The starting design is a 122-residue nanobody set against a transcriptional regulator from an unclassified Oleiphilus, possibly just one domain of that protein.

Target sequence: MSIEIPVYMMRRPETCRTLGKGRTAFYNDISKGLMTPGVAITSRTVAWPSDEVFAVMKARIAGKSEAELKELVQNLLERRELGEA

Starting binder: QVQLQESGGGLVQPGGSLTLSCAASGYTSSIKATGWFRQAPGKENEGVAAIEIRSGSTTYADSVKGRFTISRDNAKDTVYLRMNSLKPEDTAIYYCASSLYYSFDPMAYAYWGQGTQVTVSS

The predicted pose of the binder on its target:
Amino acid sequence: MSIEIPVYMMRRPETCRTLGKGRTAFYNDISKGLMTPGVAITSRTVAWPSDEVFAVMKARIAGKSEAELKELVQNLLERRELGEA
Amino acid sequence: QVQLQESGGGLVQPGGSLTLSCAASGYTSSIKATGWFRQAPGKENEGVAAIEIRSGSTTYADSVKGRFTISRDNAKDTVYLRMNSLKPEDTAIYYCASSLYYSFDPMAYAYWGQGTQVTVSS
């Protein structure tokens, strides 16, 4: 039985490096629905679940279209809502 | 789908007032906050004010405290930004946005309006 590695919370610099995006491009992706928004850790800080960051990275590596990326992001947001509702 | 529509922008003299409105449709019970953000030419987007929908708690940028007031009409799913004592440095495109989280960071906001221009000049 392998050890399950938990999802960790990734801050913006690491998230941007993982996706190969600068700060502005990353922000634009969020506003366009091509990336999930940050989870509020405090009133002034956000972080991204690492599994979501890797899911988007893998989709981009696979050459997914913008429409496919938006669909992925919607599915990820739905998972957030179901997991905590 | 969540859709946001800003209105109320315009040209105003220094010291003047404007009230911006953000009408929302398609909200789910998961939306926790609405915020106003602004972007001046050549600058990054910055938080102006945010309101937590459940509690009514508010947060403001230091630069607007005492001059701007965010409020919400629960019956109409409309959020307002009353802006008094406007200064030339308040000139910007103002965006409303909604989030699953109460936050002042624009990166926490998934749903954005198209923006409304506010110009403060003599």

Residues are numbered straight along each chain, with no antibody numbering scheme. Every structure and binding change here is computed rather than measured.

The binder leans mostly on its CDR3 loop. Its M107 nestles among target R12, F26, Y27, I30 and W48, while the backbones of M107 and F104 hydrogen-bond to those of target G38 and S43, respectively. Binder Y101 lies against target V39 and A40 and hydrogen-bonds to R80. From the framework, E44 forms a salt bridge with target R23, N45 hydrogen-bonds to target Y27, and W112 covers target Y27 and S31. In CDR1, S30 meets target E81. Each mutant is compared with the parent, meaning the best design so far, and swaps always name binder residues.

S103W probably leaves the binder holding the target far less tightly. The serine only grazes target A40, S43 and V46, yet with tryptophan the binder cannot be placed reliably. A likely reading is that there is no room here for a double ring. The parent stays.

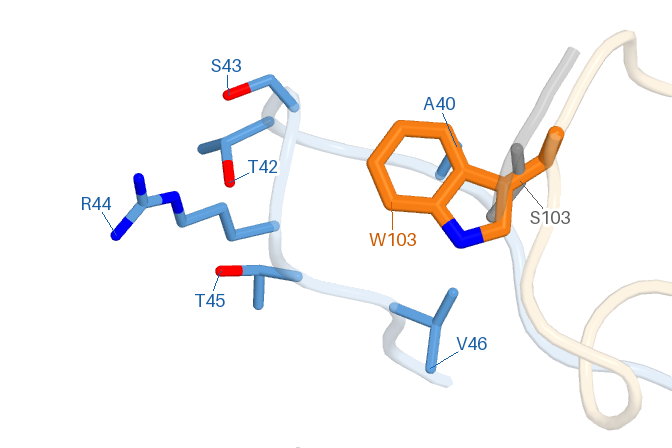
S103W beside target A40, S43 and V46, with the old side chain gray, the new one orange and target residues blue. Throughout, dashed lines are the polar contacts of just the one model drawn; some don't hold up in repeat predictions, and the text doesn't count them.

The Y101W form is predicted to grip the target far less tightly. Tyrosine offers a ring to target V39 and A40 and a hydrogen bond to R80, whereas the mutant finds no convincing fit. Tryptophan is larger and lacks the hydroxyl, and either could matter. Y101 is kept.

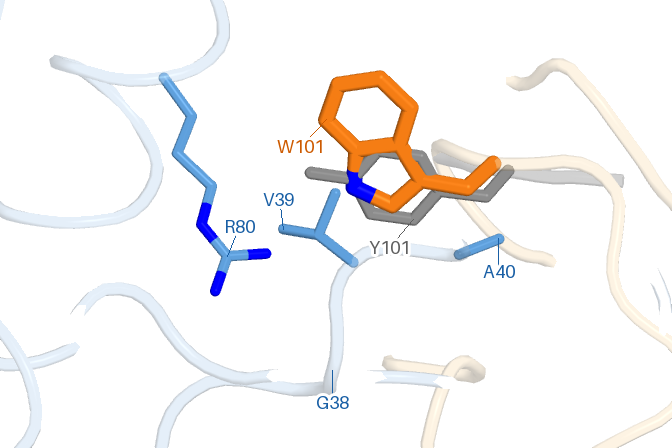
Y101W with target V39, A40 and R80.

Bottom line on D105N: improved predicted binding. Aspartate simply rests against target V46. Asparagine keeps that contact, leans on target R44 and hydrogen-bonds to its backbone, plausibly because an amide can donate a hydrogen bond where a carboxylate cannot. Nearby, binder S103 gains a bond to the backbone of target S43, and binder F104 meets target R44. This mutant becomes the parent.

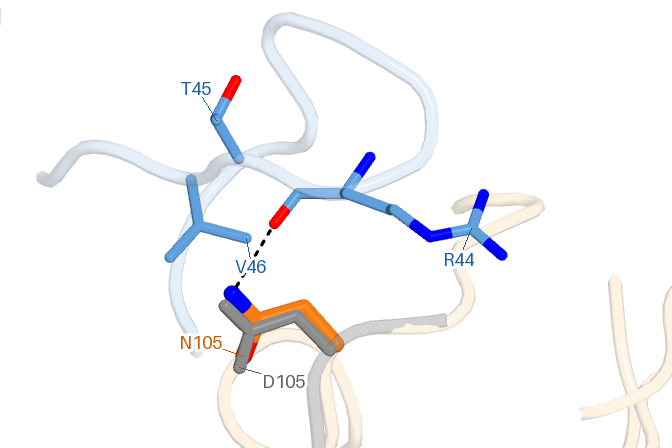
D105N with target R44, T45 and V46.

The P106M variant is expected to bind about as well as the parent. Proline and methionine both lie against target Y27, and the longer side chain finds no new partner. The swap is not adopted.

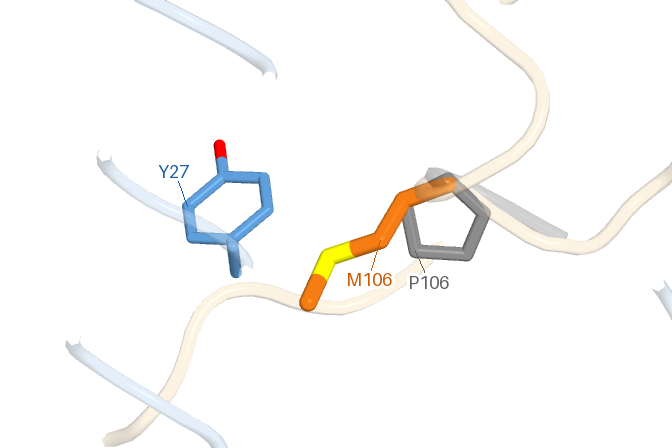
P106M beside target Y27.

Y102S/P106S/Y111S appears, in the model, to impair binding. Position 102 still skims target A40, but 106 loosens on target Y27 and 111 loses its faint touch on target L77. Elsewhere, binder E44 loses its salt bridge, and binder S30 and N45 lose packing. Shrinking three side chains may unsettle the loop, though no single swap can be blamed. All are dropped.

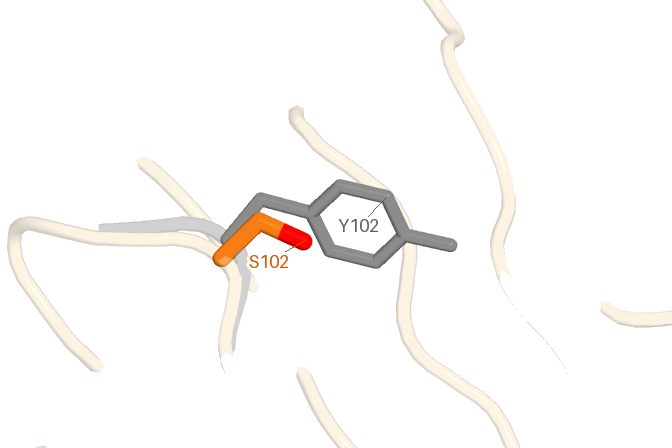
Y102S, with no target residue near enough to draw.

S30K/F104M/M107F is worth a look, because it hardly moves predicted binding. K30 adds a salt bridge to target E81, while M104 keeps its backbone bond but leaves target R44. F107 occupies the methionine's pocket, trading target I30 for R23, against which binder E44 now also rests. Gains and losses may cancel, and the parent is unchanged.

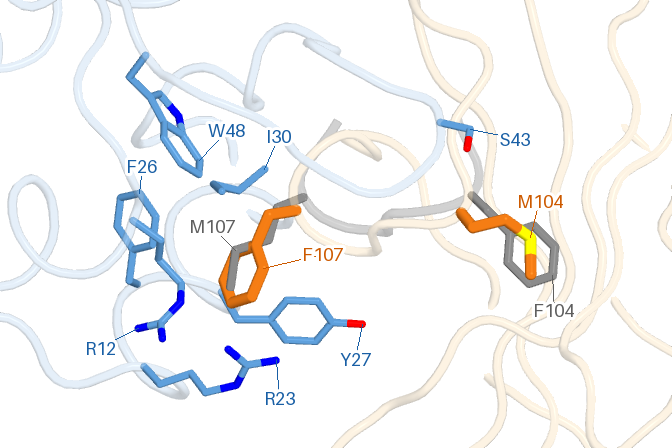
M107F and F104M with target R23, F26, Y27, S43 and W48.

A108L is predicted to leave the binder less tightly bound. Alanine only brushes the target, whereas leucine presses on target G38, V39, A40 and V46. Meanwhile binder Y101 and S103 lose their hydrogen bonds, and S30 slips off target E81. The extra bulk seems to buy local contact by displacing its neighbours, so alanine stays.

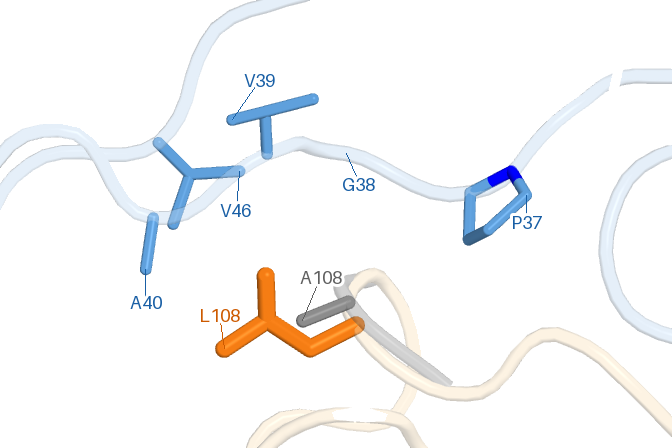
A108L with target G38, V39, A40 and V46.

The Y102F/Y111L form has a weaker computed grip. F102 skims target A40 as tyrosine does, L111 loses the light contact with target L77, and binder S30 comes away from target E81. These small changes do not clearly explain the result. Neither swap is kept.

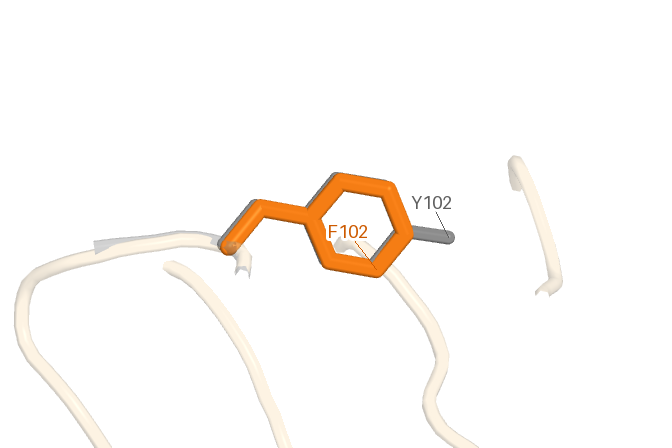
Y102F, with no target residue within drawing range.

The verdict on L100F/P106M/M107F: better modelled binding. Position 100 moves from target R80 to P37 and L77, a nonpolar patch suited to a phenyl ring. M106 stays on target Y27, and F107 sits among the target aromatics F26, Y27 and W48 and arginines R12 and R23. Binder S30 and N45 lose some packing. L100F is the only swap not seen earlier, but the three may act together. All enter the new parent.

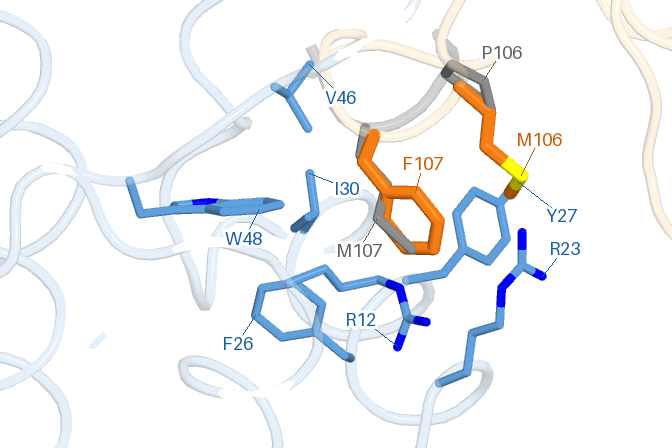
M107F and P106M with target R12, R23, F26, Y27 and W48.

The A108P variant is predicted to bind far worse. Alanine sits lightly by target P37, G38 and V46, and with proline no dependable complex emerges. Proline restricts the backbone and removes its amide hydrogen, which may distort the loop right beside binder F107. The parent stands.

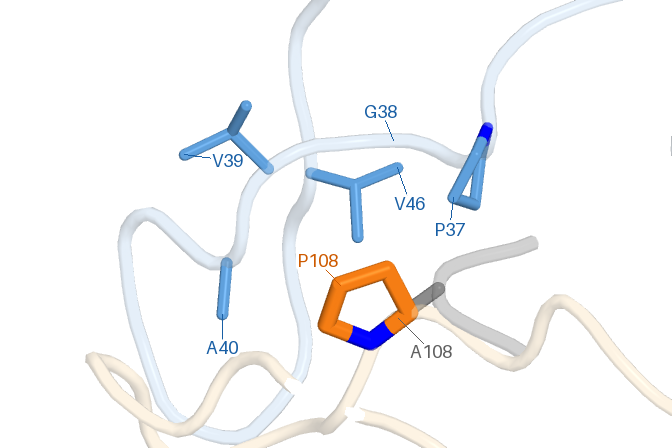
A108P laid onto the parent's pose, near target P37, G38 and V46.

S30A/Y102D appears, by calculation, to improve binding. Where serine grazes target E81, alanine settles against target L82, a sensible partner for a methyl group. D102 remains peripheral, brushing target A40 and now S43. The new nonpolar contact may help, but the two effects cannot be separated. Both swaps are carried forward.

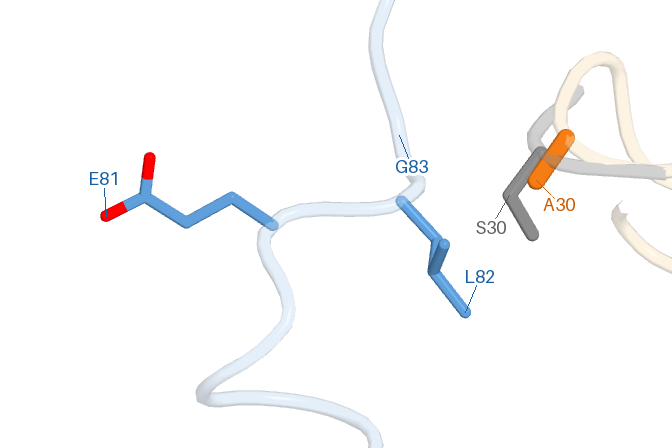
S30A with target E81, L82 and G83.

S103W merits a look on this parent too, because it greatly impairs predicted binding. The serine now hydrogen-bonds to the backbone of target S43, and tryptophan again leaves the binder without a trustworthy placement. The same result in two backgrounds suggests a cramped site. S103 remains.

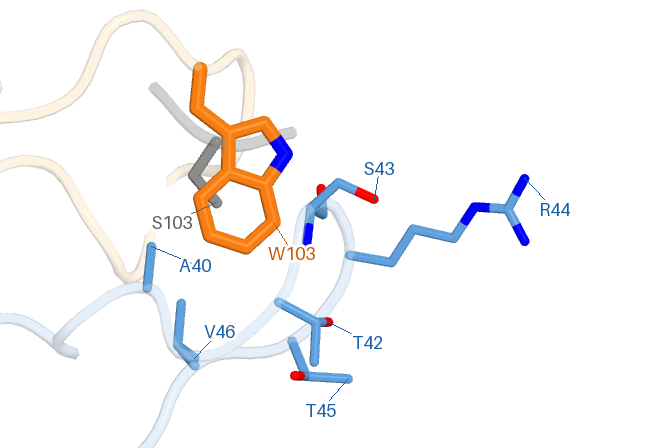
S103W with target T42, S43, R44 and T45.

F100K is expected to leave the binder holding on less tightly. Phenylalanine spans target P37, L77 and, in this parent, L82. Lysine gives these up for a salt bridge with target E81, which apparently does not repay uncovering a hydrophobic patch. F100 is retained.

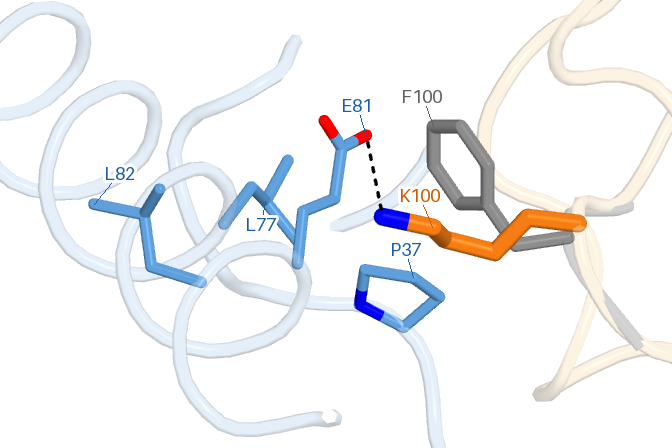
F100K with target P37, L77, E81 and L82.

The F104E/F107W form grips far less tightly in the model. E104 adds packing and a salt bridge with target R44, W107 adds target I30 to the pocket contacts, and both backbone bonds survive. The contacts do not explain the loss, a reminder that a busier interface need not be a better one. The pair is discarded.

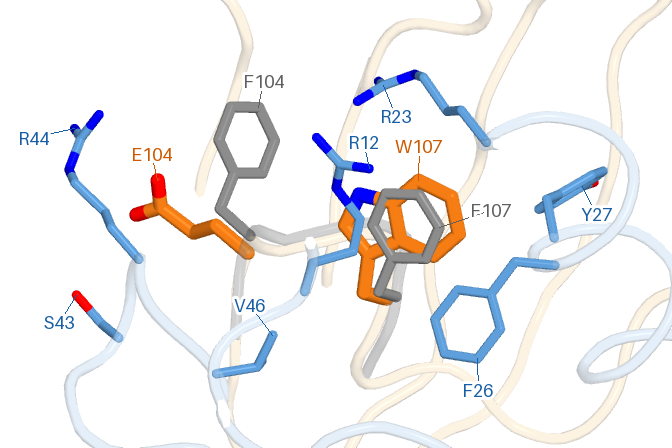
F107W and F104E with target R23, F26, Y27, S43 and R44.

Bottom line on A30G/Y101D/A108N: much poorer predicted binding. No clear bound arrangement emerges, so we can only reason from the parent. Glycine removes the methyl on target L82, aspartate removes the ring on target V39, A40 and L82, and asparagine enlarges position 108. Any of these could contribute, and none is kept.

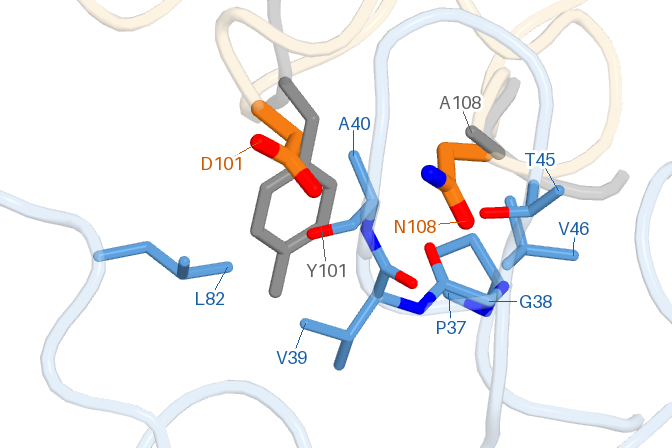
Y101D and A108N laid onto the parent's pose, with target V39, A40, V46 and L82.

The F100L/M106P variant is computed to bind worse. Both swaps restore starting residues. Leucine merely grazes target L77 where phenylalanine covers the whole patch, and proline touches target Y27 more faintly than methionine. F107 is still present, so it evidently cannot sustain the gain without this pair. The parent keeps F100 and M106.

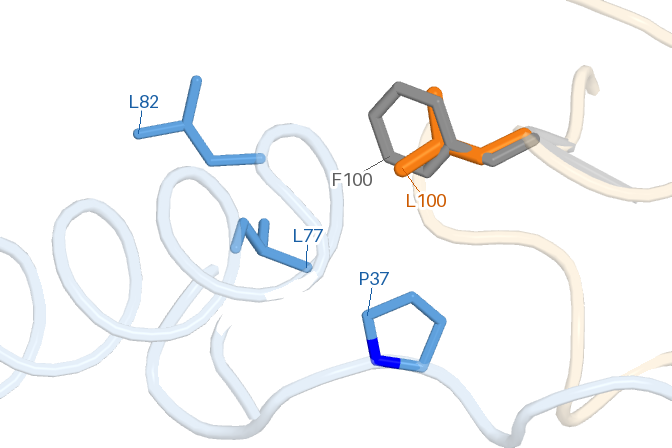
F100L with target P37, L77 and L82.

A108P/Y109S appears to impair predicted binding severely. In the parent, A108 lightly touches target P37, G38 and V46, and Y109 skims target I30 and P37. The mutant has no reliable placement. Proline alone does the same, so we learn little about Y109S. Both are set aside.

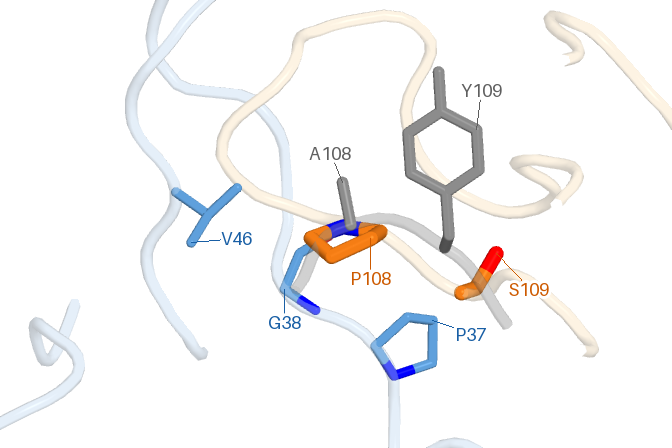
Y109S and A108P laid onto the parent's pose, by target P37, G38 and V46.

F104H/N105R/Y109H is worth a look, because it sharply weakens modelled binding. The mutant cannot be positioned with confidence. Arginine replaces the amide bonded to target R44 and brings a positive charge near that arginine, a plausible source of trouble. The histidines, replacing rings near target S43 and P37, may also contribute. The parent is retained.

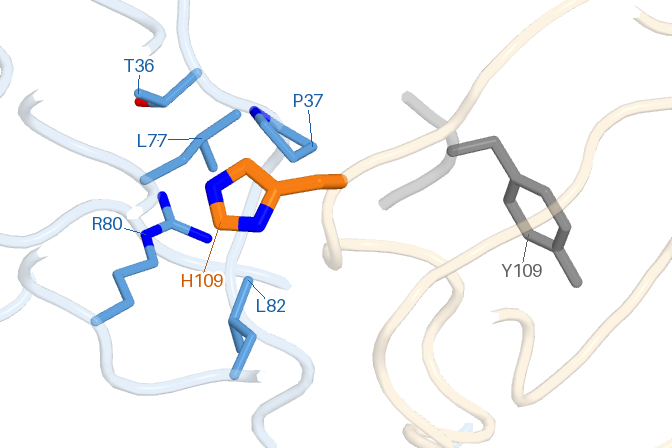
Y109H laid onto the parent's pose, with target P37, L77, R80 and L82.

S29P/F107Y/A108T is predicted to leave the binder far less tightly bound. P29 loses a faint contact with target E84, Y107 stays in the pocket but leaves target R23, and T108 presses on target A40 and V46. Binder S103, F104 and N105 all lose their hydrogen bonds to the target backbone. This echoes the apparent crowding by A108L, although the other swaps may share the blame. None is adopted.

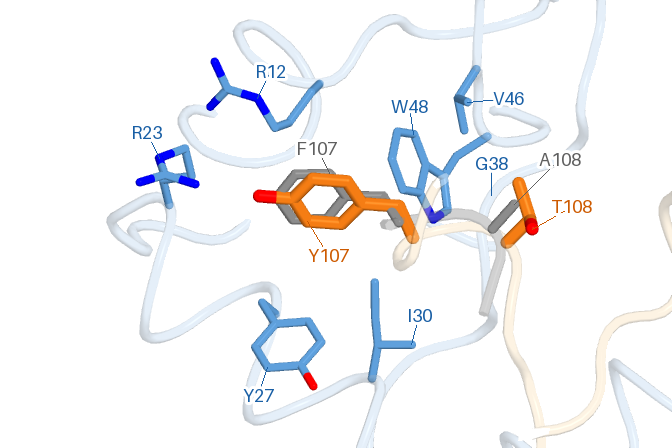
F107Y and A108T with target R23, Y27, G38, V46 and W48.

The best design overall is S30A/L100F/Y102D/D105N/P106M/M107F. It is predicted to bind far better than the start, with a confidently modelled interface.

Final binder: QVQLQESGGGLVQPGGSLTLSCAASGYTSAIKATGWFRQAPGKENEGVAAIEIRSGSTTYADSVKGRFTISRDNAKDTVYLRMNSLKPEDTAIYYCASSFYDSFNMFAYAYWGQGTQVTVSS

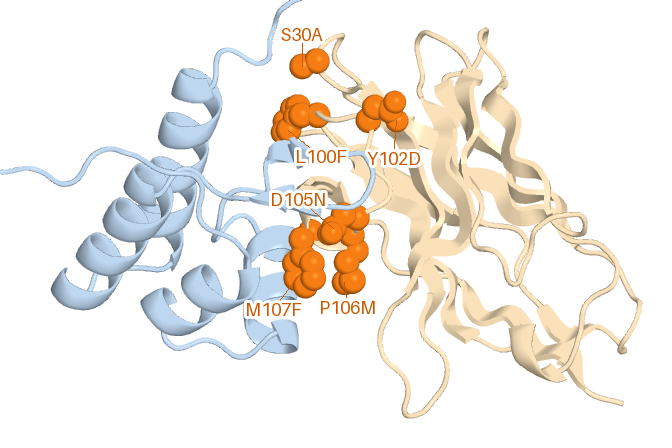
The whole final complex, with the target pale blue, the binder pale orange and side chains that differ from the start as orange spheres.

For this target, the predictions favor a CDR3 that covers two nonpolar sites while hydrogen-bonding to the target backbone. Binder F100 and Y101 suit the surface formed by target P37, V39, A40, L77 and L82, with the tyrosine also bonding to R80 and binder A30 at the edge. The pocket around target F26, Y27 and W48 accepts methionine or phenylalanine at binder 107, and the best design pairs F107 with M106, supported by framework E44 and W112. Along target S43 and R44, the favored arrangement is a small serine at binder 103, an undisturbed backbone at 104 and a hydrogen-bond-donating asparagine at 105, with 108 left as alanine.

The predictions argue against tryptophan at 101 or 103, lysine at 100, and proline or added bulk at 108. Larger rings at 107 and replacements of Y109 or Y111 are suspect too, though they appear only alongside other swaps. No mutant that adds a salt bridge comes out ahead, so the predictions put nonpolar fit and intact backbone hydrogen bonds first.